Biochemist: The target is an anti-anti-sigma factor from Carboxydocella.

Target sequence: MLQVEKERLGERALIKISGALDLGTADAFKQQLVPLLLGETEVVFNFCGVKFIDSTGMGAVLDFLEELTLLGVTVTGWEIGPTLFEILQLLGMVVPAENGWVLKATDKEIPLALVCRDQ

Starting binder: SLLEAIKDLRDEVEEYAPDMPPITIRKFYLRLYDLAREALKADKEDDDELREEVEEKFREVEEELFEVIESN

This is the structural model for those sequences.
């Protein structure tokens, strides 16, 4: 149901996530990601293949963002679909910035690298 | 509209956030996330039954926020 893949993006890792983030997959999300990020310093997350995220899944993402700080990993960008963008924008979690948009997650602002167009 | 009410409730959470524990703030934001997601779905599918369910859940979240605000 949930799939996570890592690709090399120059000096950064691109983490591609697909499927659903919900009660049934939240633990697997965190468990699959931690090993992939060991030794990485910068990552971009691509959620374009995620068809569903409920509050349990969103909570898992937010929890994991805090853990990334402890691991010394910097998230340099997000790529998200238009439905998720609309929800987050409604709630003020995605706001405009000088060169596009930023995701406000906990105490951090993370650049939104792309809103996926070919869903 | 329900989407506008959800935005207004988010604004209230932000207004009172300095008086709430971080875990409580996060709990409300995640509940608002589910409300917004379901409200958007109800609008896109023109699903009156779902819209009514979301409205009921919205009022529960609103009541809980008011109780937190009043107890601080």
């Amino acid at each position: 149901m949930l799939q996570v893949e890592k690709e090399r993006l120059g000096e950064r890792a691109l983490i591609k996530i697909s499927g659903a983030l919900d009660l049934g997959t939240a633990d697997a999300f965190k468990q699959q990601l931690v090993p992939l990020l060991l030794g990485e310093t910068e990552v971009v997350f691509n959620f374009c293949g995620v068809k569903f995220i409920d509050s349990t899944g969103m909570g898992a993402v937010l929890d994991f963002l805090e853990e990334l700080t402890l691991l010394g990993v910097t998230v340099t960008g997000w790529e998200i679909g238009p439905t998720l963008f609309e929800i987050l924008q409604l709630l003020g979690m995605v706001v405009p910035a000088e060169n596009g948009w930023v995701l406000k997650a906990t105490d951090k602002e993370i650049p939104l690298a792309l809103v996926c167009r070919d869903q | 509209s329900l989407l506008e009410a959800i935005k207004d409730l988010r604004d209230e959470v932000e207004e009172y956030a300095p008086d709430m524990p971080p875990i409580t703030i996060r709990k409300f934001y995640l509940r608002l996330y589910d409300l917004a997601r379901e409200a958007l779905k109800a609008d896109k599918e023109d699903d009156d039954e779902l819209r009514e369910e979301v409205e009921e859940k919205f009022r529960e979240v609103e009541e809980e926020l008011f109780e937190v605000i009043e107890s601080n």

All structures and binding effects here are inferred by computation rather than observed.

Give a verdict on Y29R with L35V: tighter, looser, or the same binding?

Structural biologist: Tighter, by prediction. Both sit in the binder's second helix. Y29 only grazes the target's L91, and neither R29 nor either residue at 35 makes steady contact. The binder's L40 gains contact with target L90, but the contacts don't reveal which mutation helps. This variant becomes the reference.

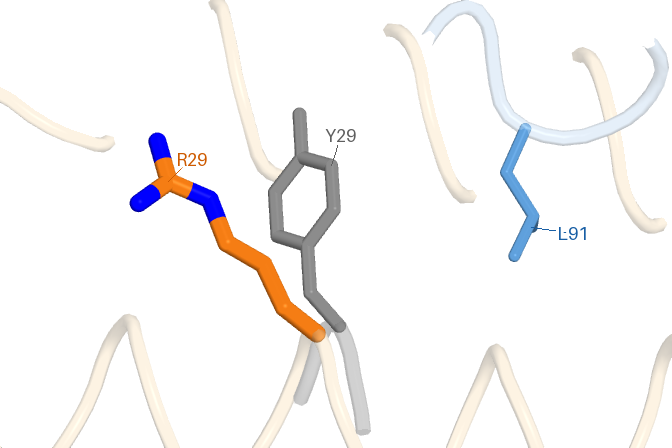
Y29R near target L91, with the old side chain gray, the new one orange and target residues blue. These views use one predicted model apiece and draw its polar contacts as dashes; the text follows the consensus of the predictions, so the two can differ.

Biochemist: Is the variant with A36E and L40M, both in helix 2, worth pursuing?

Structural biologist: No, it is predicted to bind far worse. In the reference, A36 rests against target L91, and L40 against E86, I87 and L90. The variant cannot be placed reliably, so its contacts are unknown. A charged glutamate beside the greasy L91 is a plausible problem, though methionine may contribute.

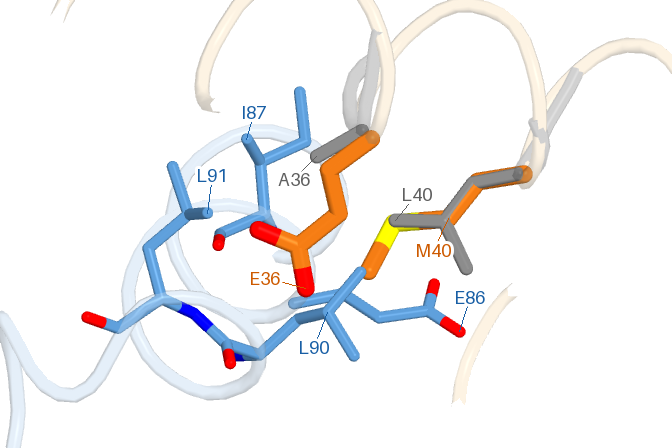
A36E and L40M laid onto the reference pose, with target E86, I87, L90 and L91.

Biochemist: In which direction do R10F and K44M push binding?

Structural biologist: Sharply downward, in the model. R10, in helix 1, lies against target L91 and hydrogen-bonds to its backbone. Phenylalanine touches L91 and M93 but cannot donate that bond. In helix 2, M44 gives up lysine's salt bridge to target E86, and the binder's K7 also leaves L90. The new hydrophobic contact apparently fails to cover these combined losses.

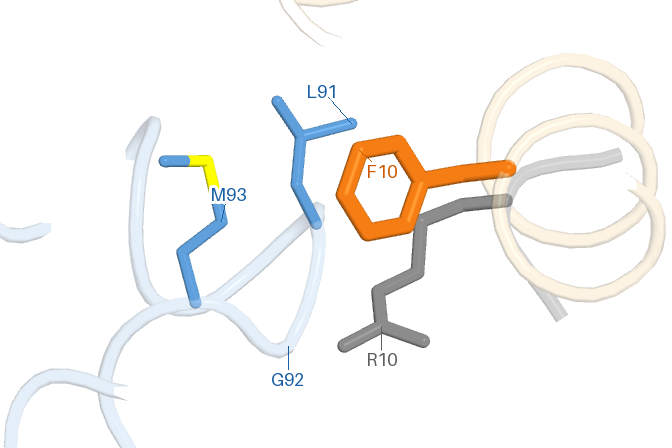
R10F beside target L91, G92 and M93.

Biochemist: Briefly: Y33F plus R37Y, and binding?

Structural biologist: Predicted to impair it greatly. Y33, in helix 2, nestles among the target's I53, D54, S55, M58, L84, I87 and L91, hydrogen-bonding to the I53 backbone. F33 loses that bond and S55 while adding L88. One turn along, Y37 keeps arginine's contacts with target F52 and I87 but loses D54, whose negative charge presumably suits arginine better. The binder's R10 gains a bond to the L90 backbone, without rescuing the variant.

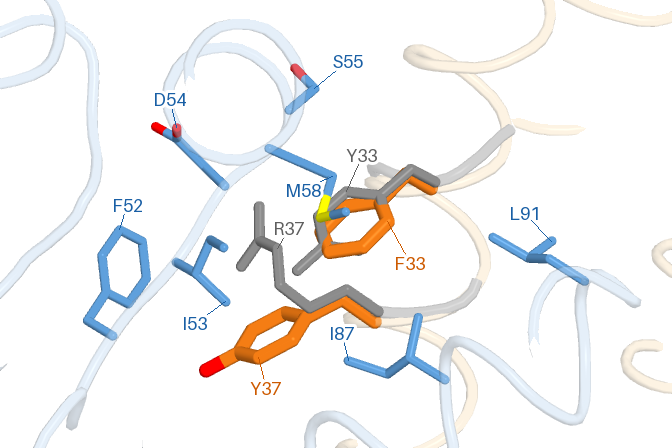
Y33F and R37Y with target F52, I53, D54, S55, M58, I87 and L91.

Biochemist: What would you expect from L3W with Y33I?

Structural biologist: Expect much weaker binding. The reference's L3, in helix 1, leans on target L90, while Y33 fills the hydrophobic pocket. No trustworthy arrangement emerges for the variant. Short, branched isoleucine may fill the pocket poorly, or tryptophan may crowd L90.

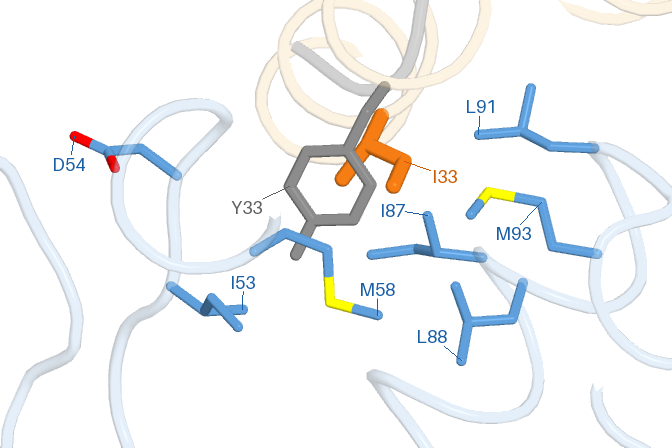
Y33I among target I53, D54, M58, I87, L88, L91 and M93.

Biochemist: Predict the effect of R26F and Y33F on complex formation.

Structural biologist: It is predicted to be disfavoured. R26, in helix 2, forms a salt bridge with target D63 and a hydrogen bond to the G59 backbone. F26 trades these for contact with L62, plausibly a poor exchange. F33 again loses the I53 bond and S55 and gains L88. The binder's L3 also leaves L90, and R10's backbone bond moves from L91 to L90.

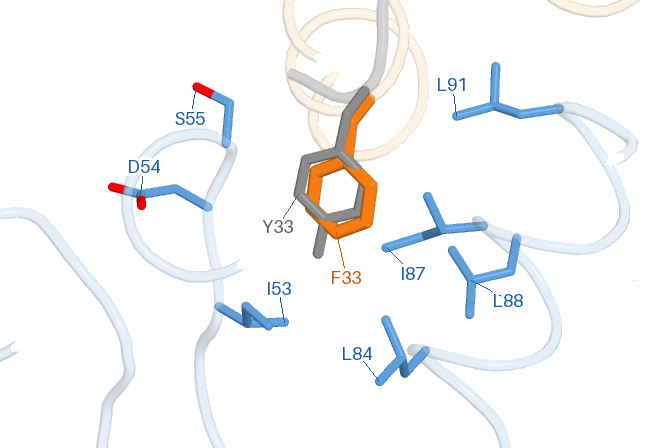
Y33F with target I53, D54, S55, L84, I87, L88 and L91.

Biochemist: Your verdict on Y33M with R37V?

Structural biologist: Much looser, as modelled. Of tyrosine's many target neighbours, methionine retains only M58 and L91. Valine keeps I87 but cannot reach F52 or D54. R10 adds a bond to the target's L90 backbone, but the centre of the interface is left thinly filled, which probably explains the drop.

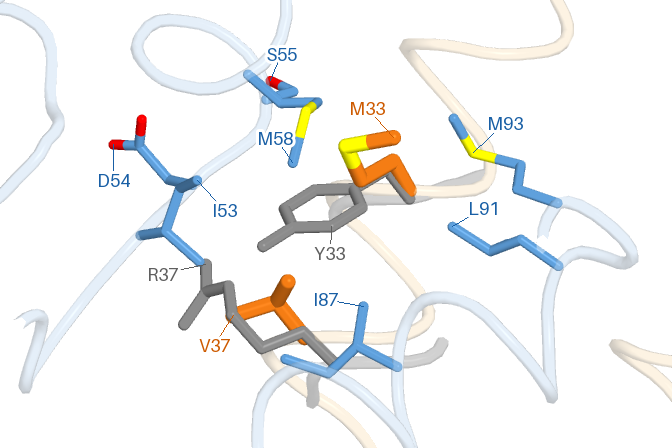
Y33M and R37V with target I53, D54, S55, M58, I87, L91 and M93.

Biochemist: Is L40F with K44R worth pursuing?

Structural biologist: Yes, it is predicted to bind better. F40 meets the same target residues as leucine, E86, I87 and L90, and its broad ring may cover them more fully. R44 loses the salt bridge to E86 and merely brushes T83. That makes phenylalanine the likelier contributor, though the pair isn't separated. This is the new reference, now carrying Y29R, L35V, L40F and K44R.

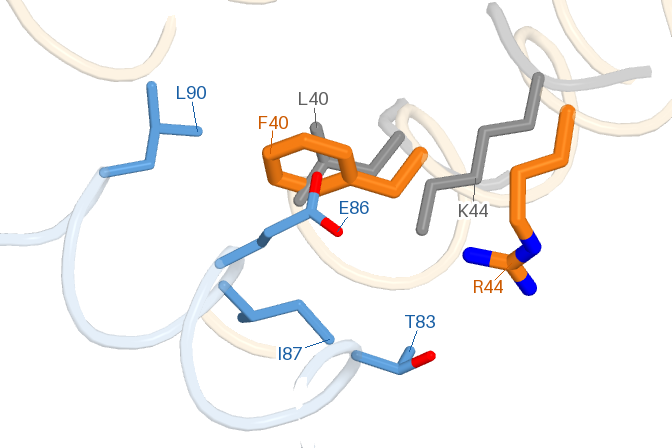
L40F and K44R beside target T83, E86, I87 and L90.

Biochemist: Which way do D34S and F40L move binding?

Structural biologist: Downward, by prediction. D34, in helix 2, hydrogen-bonds to both the backbone and side chain of target S55, whereas the shorter serine hardly reaches it. L40 keeps the same partners as the ring, with less surface. Either change could account for the decline.

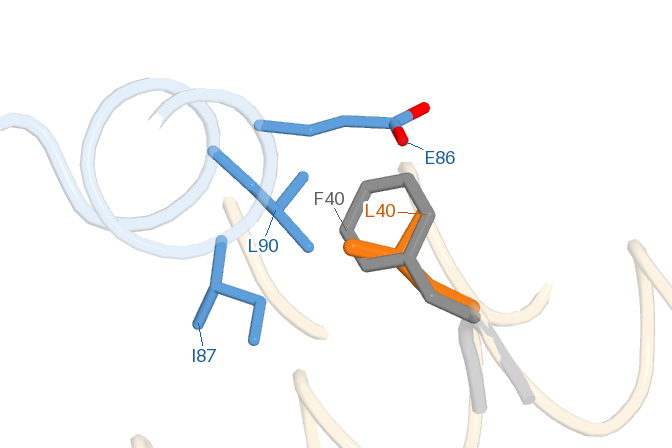
F40L against target E86, I87 and L90.

Biochemist: In brief, what do R26Y and D34L do?

Structural biologist: They severely impair predicted binding. The variant has no dependable modelled position. Tyrosine lacks R26's charge for pairing with target D63, and leucine cannot accept D34's hydrogen bonds from S55. Removing both polar anchors may simply be too much.

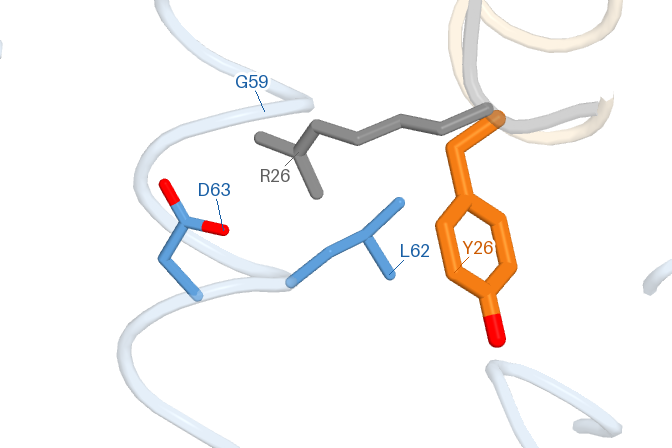
R26Y laid onto the reference pose, with target G59, L62 and D63.

Biochemist: What should I expect from Y33F with D46G?

Structural biologist: Expect roughly unchanged binding. F33 loses the bond to the target's I53 backbone but keeps all of tyrosine's neighbours, this time including S55. Position 46 lies in a binder loop, with no steady target contact before or after, and R44 gains a salt bridge to target E86. The ring seems to matter more than its hydroxyl, although that bridge may compensate. The reference stays.

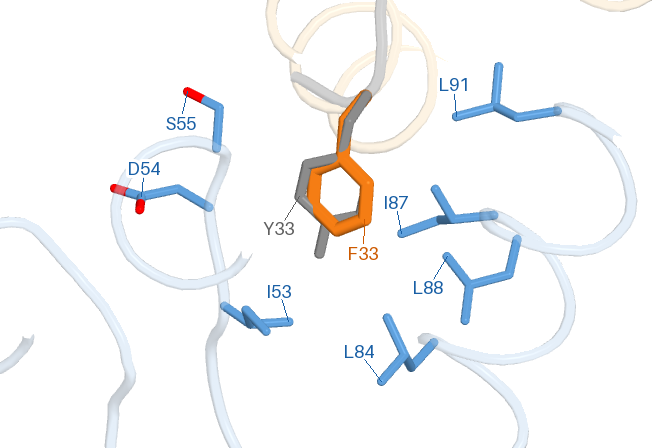
Y33F amid target I53, D54, S55, L84, I87, L88 and L91.

Biochemist: How would L3M and L30I affect complex formation?

Structural biologist: The prediction strongly disfavours it. M3 still touches target L90, though the binder's K7 no longer does. L30, in helix 2, lies over target M58 and G59, while isoleucine contacts S55 instead. Branching close to the backbone may fit awkwardly here, but the methionine could share the blame.

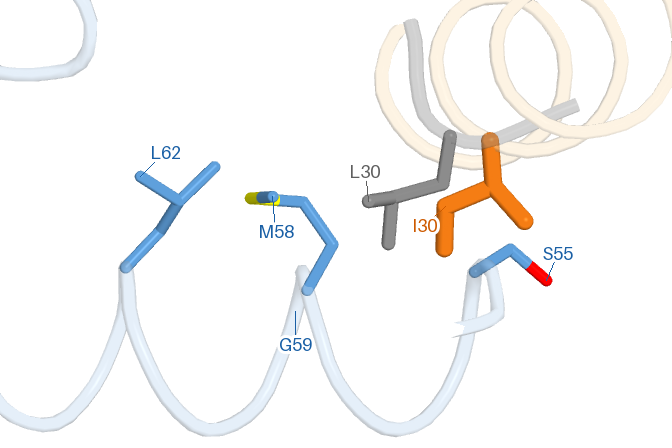
L30I near target S55, M58, G59 and L62.

Biochemist: Tighter, looser or the same with R10P and R26N?

Structural biologist: Far looser, computationally. P10 loses the bond to target L91 and scarcely touches it, and proline may also distort helix 1. N26 gives up G59 and the D63 salt bridge for a glancing contact with target A105. The binder's L3 comes off L90 too, so both helices lose contacts.

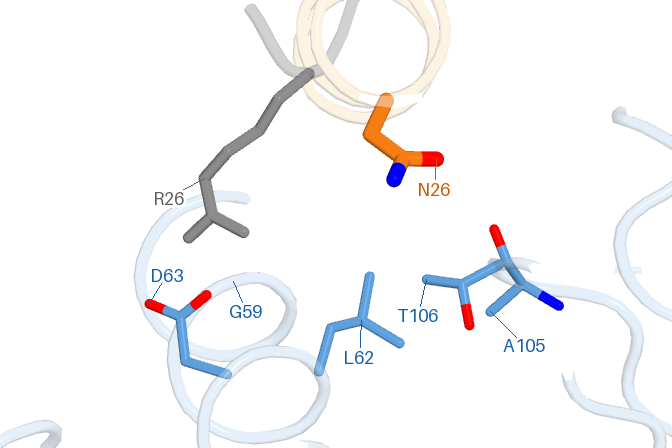
R26N with target G59, L62, D63, A105 and T106.

Biochemist: Is L3N with L30G worth taking further?

Structural biologist: Not for binding, which is predicted to be about the same, so the reference holds. N3 still meets target L90. G30 gives up M58 and G59 and only skims S55. R10 and R26 lose their bonds to the target's L91 and G59 backbones, though the D63 bridge survives. The contacts don't explain this tolerance, but it suggests that neither leucine nor either backbone bond is essential.

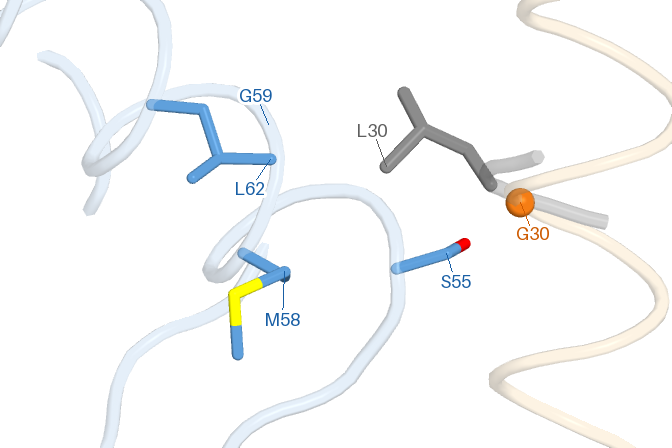
L30G near target S55, M58, G59 and L62.

Biochemist: Where do Y33F and F40H send binding?

Structural biologist: Steeply downward, the model says. F33 loses the target's I53 bond and S55 contact. H40 keeps I87, picks up T83 and hydrogen-bonds to E86, but abandons L90. Since Y33F is tolerated alongside D46G, suspicion falls on histidine, whose polar ring probably covers this greasy patch poorly.

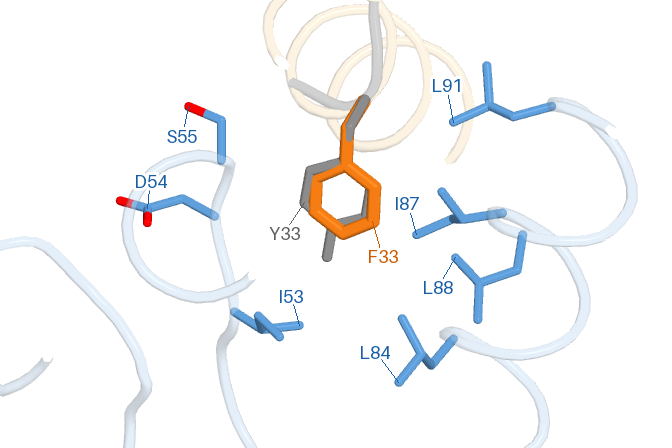
Y33F surrounded by target I53, D54, S55, L84, I87, L88 and L91.

Biochemist: Briefly: L3A with R37E?

Structural biologist: A large predicted impairment. A3 makes only faint contact with target L90. E37 retains F52 and I87 but loses D54, which may repel it. The binder's nearby D34 loses its hydrogen bonds to S55, while R10 gains one to the L90 backbone. The charge reversal is the likelier cause, although it isn't isolated.

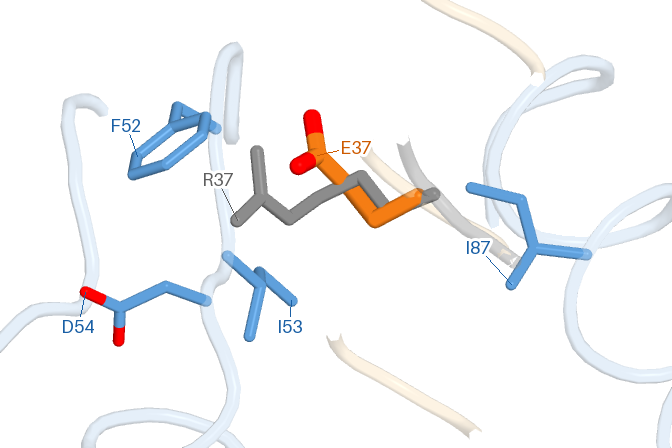
R37E beside target F52, I53, D54 and I87.

Biochemist: Which design is best overall?

Structural biologist: The one carrying Y29R, L35V, L40F and K44R. It has a confidently modelled interface and is predicted to bind far better than the start.

Final binder: SLLEAIKDLRDEVEEYAPDMPPITIRKFRLRLYDVAREAFKADREDDDELREEVEEKFREVEEELFEVIESN

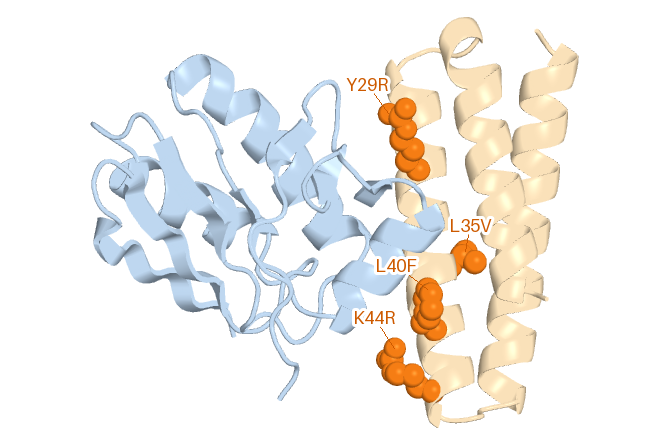
The final complex, with the target pale blue, the binder pale orange and side chains that differ from the start as orange spheres.

Biochemist: So what does this target want from a binder?

Structural biologist: The predictions favour a hydrophobic centre with polar anchors around it, supplied mostly by helix 2. Binder position 33 suits an aromatic ring, filling the pocket lined by target I53, M58, L84, I87, L88 and L91. Position 40 favours phenylalanine over I87 and L90, with a small A36 beside L91.

Around that centre, they favour keeping R26 paired with target D63, D34 bonded to S55, and R37 alongside F52 and D54. Helix 1 adds L3, I6 and K7 against target L90, and R10 against L91.

Designs fare poorly in the model when they lose those arginines or D34, or carry a nonaromatic residue at 33, glutamate at 36 or 37, histidine at 40 or isoleucine at 30. Because the mutations come in pairs, each of these single-position preferences remains an inference.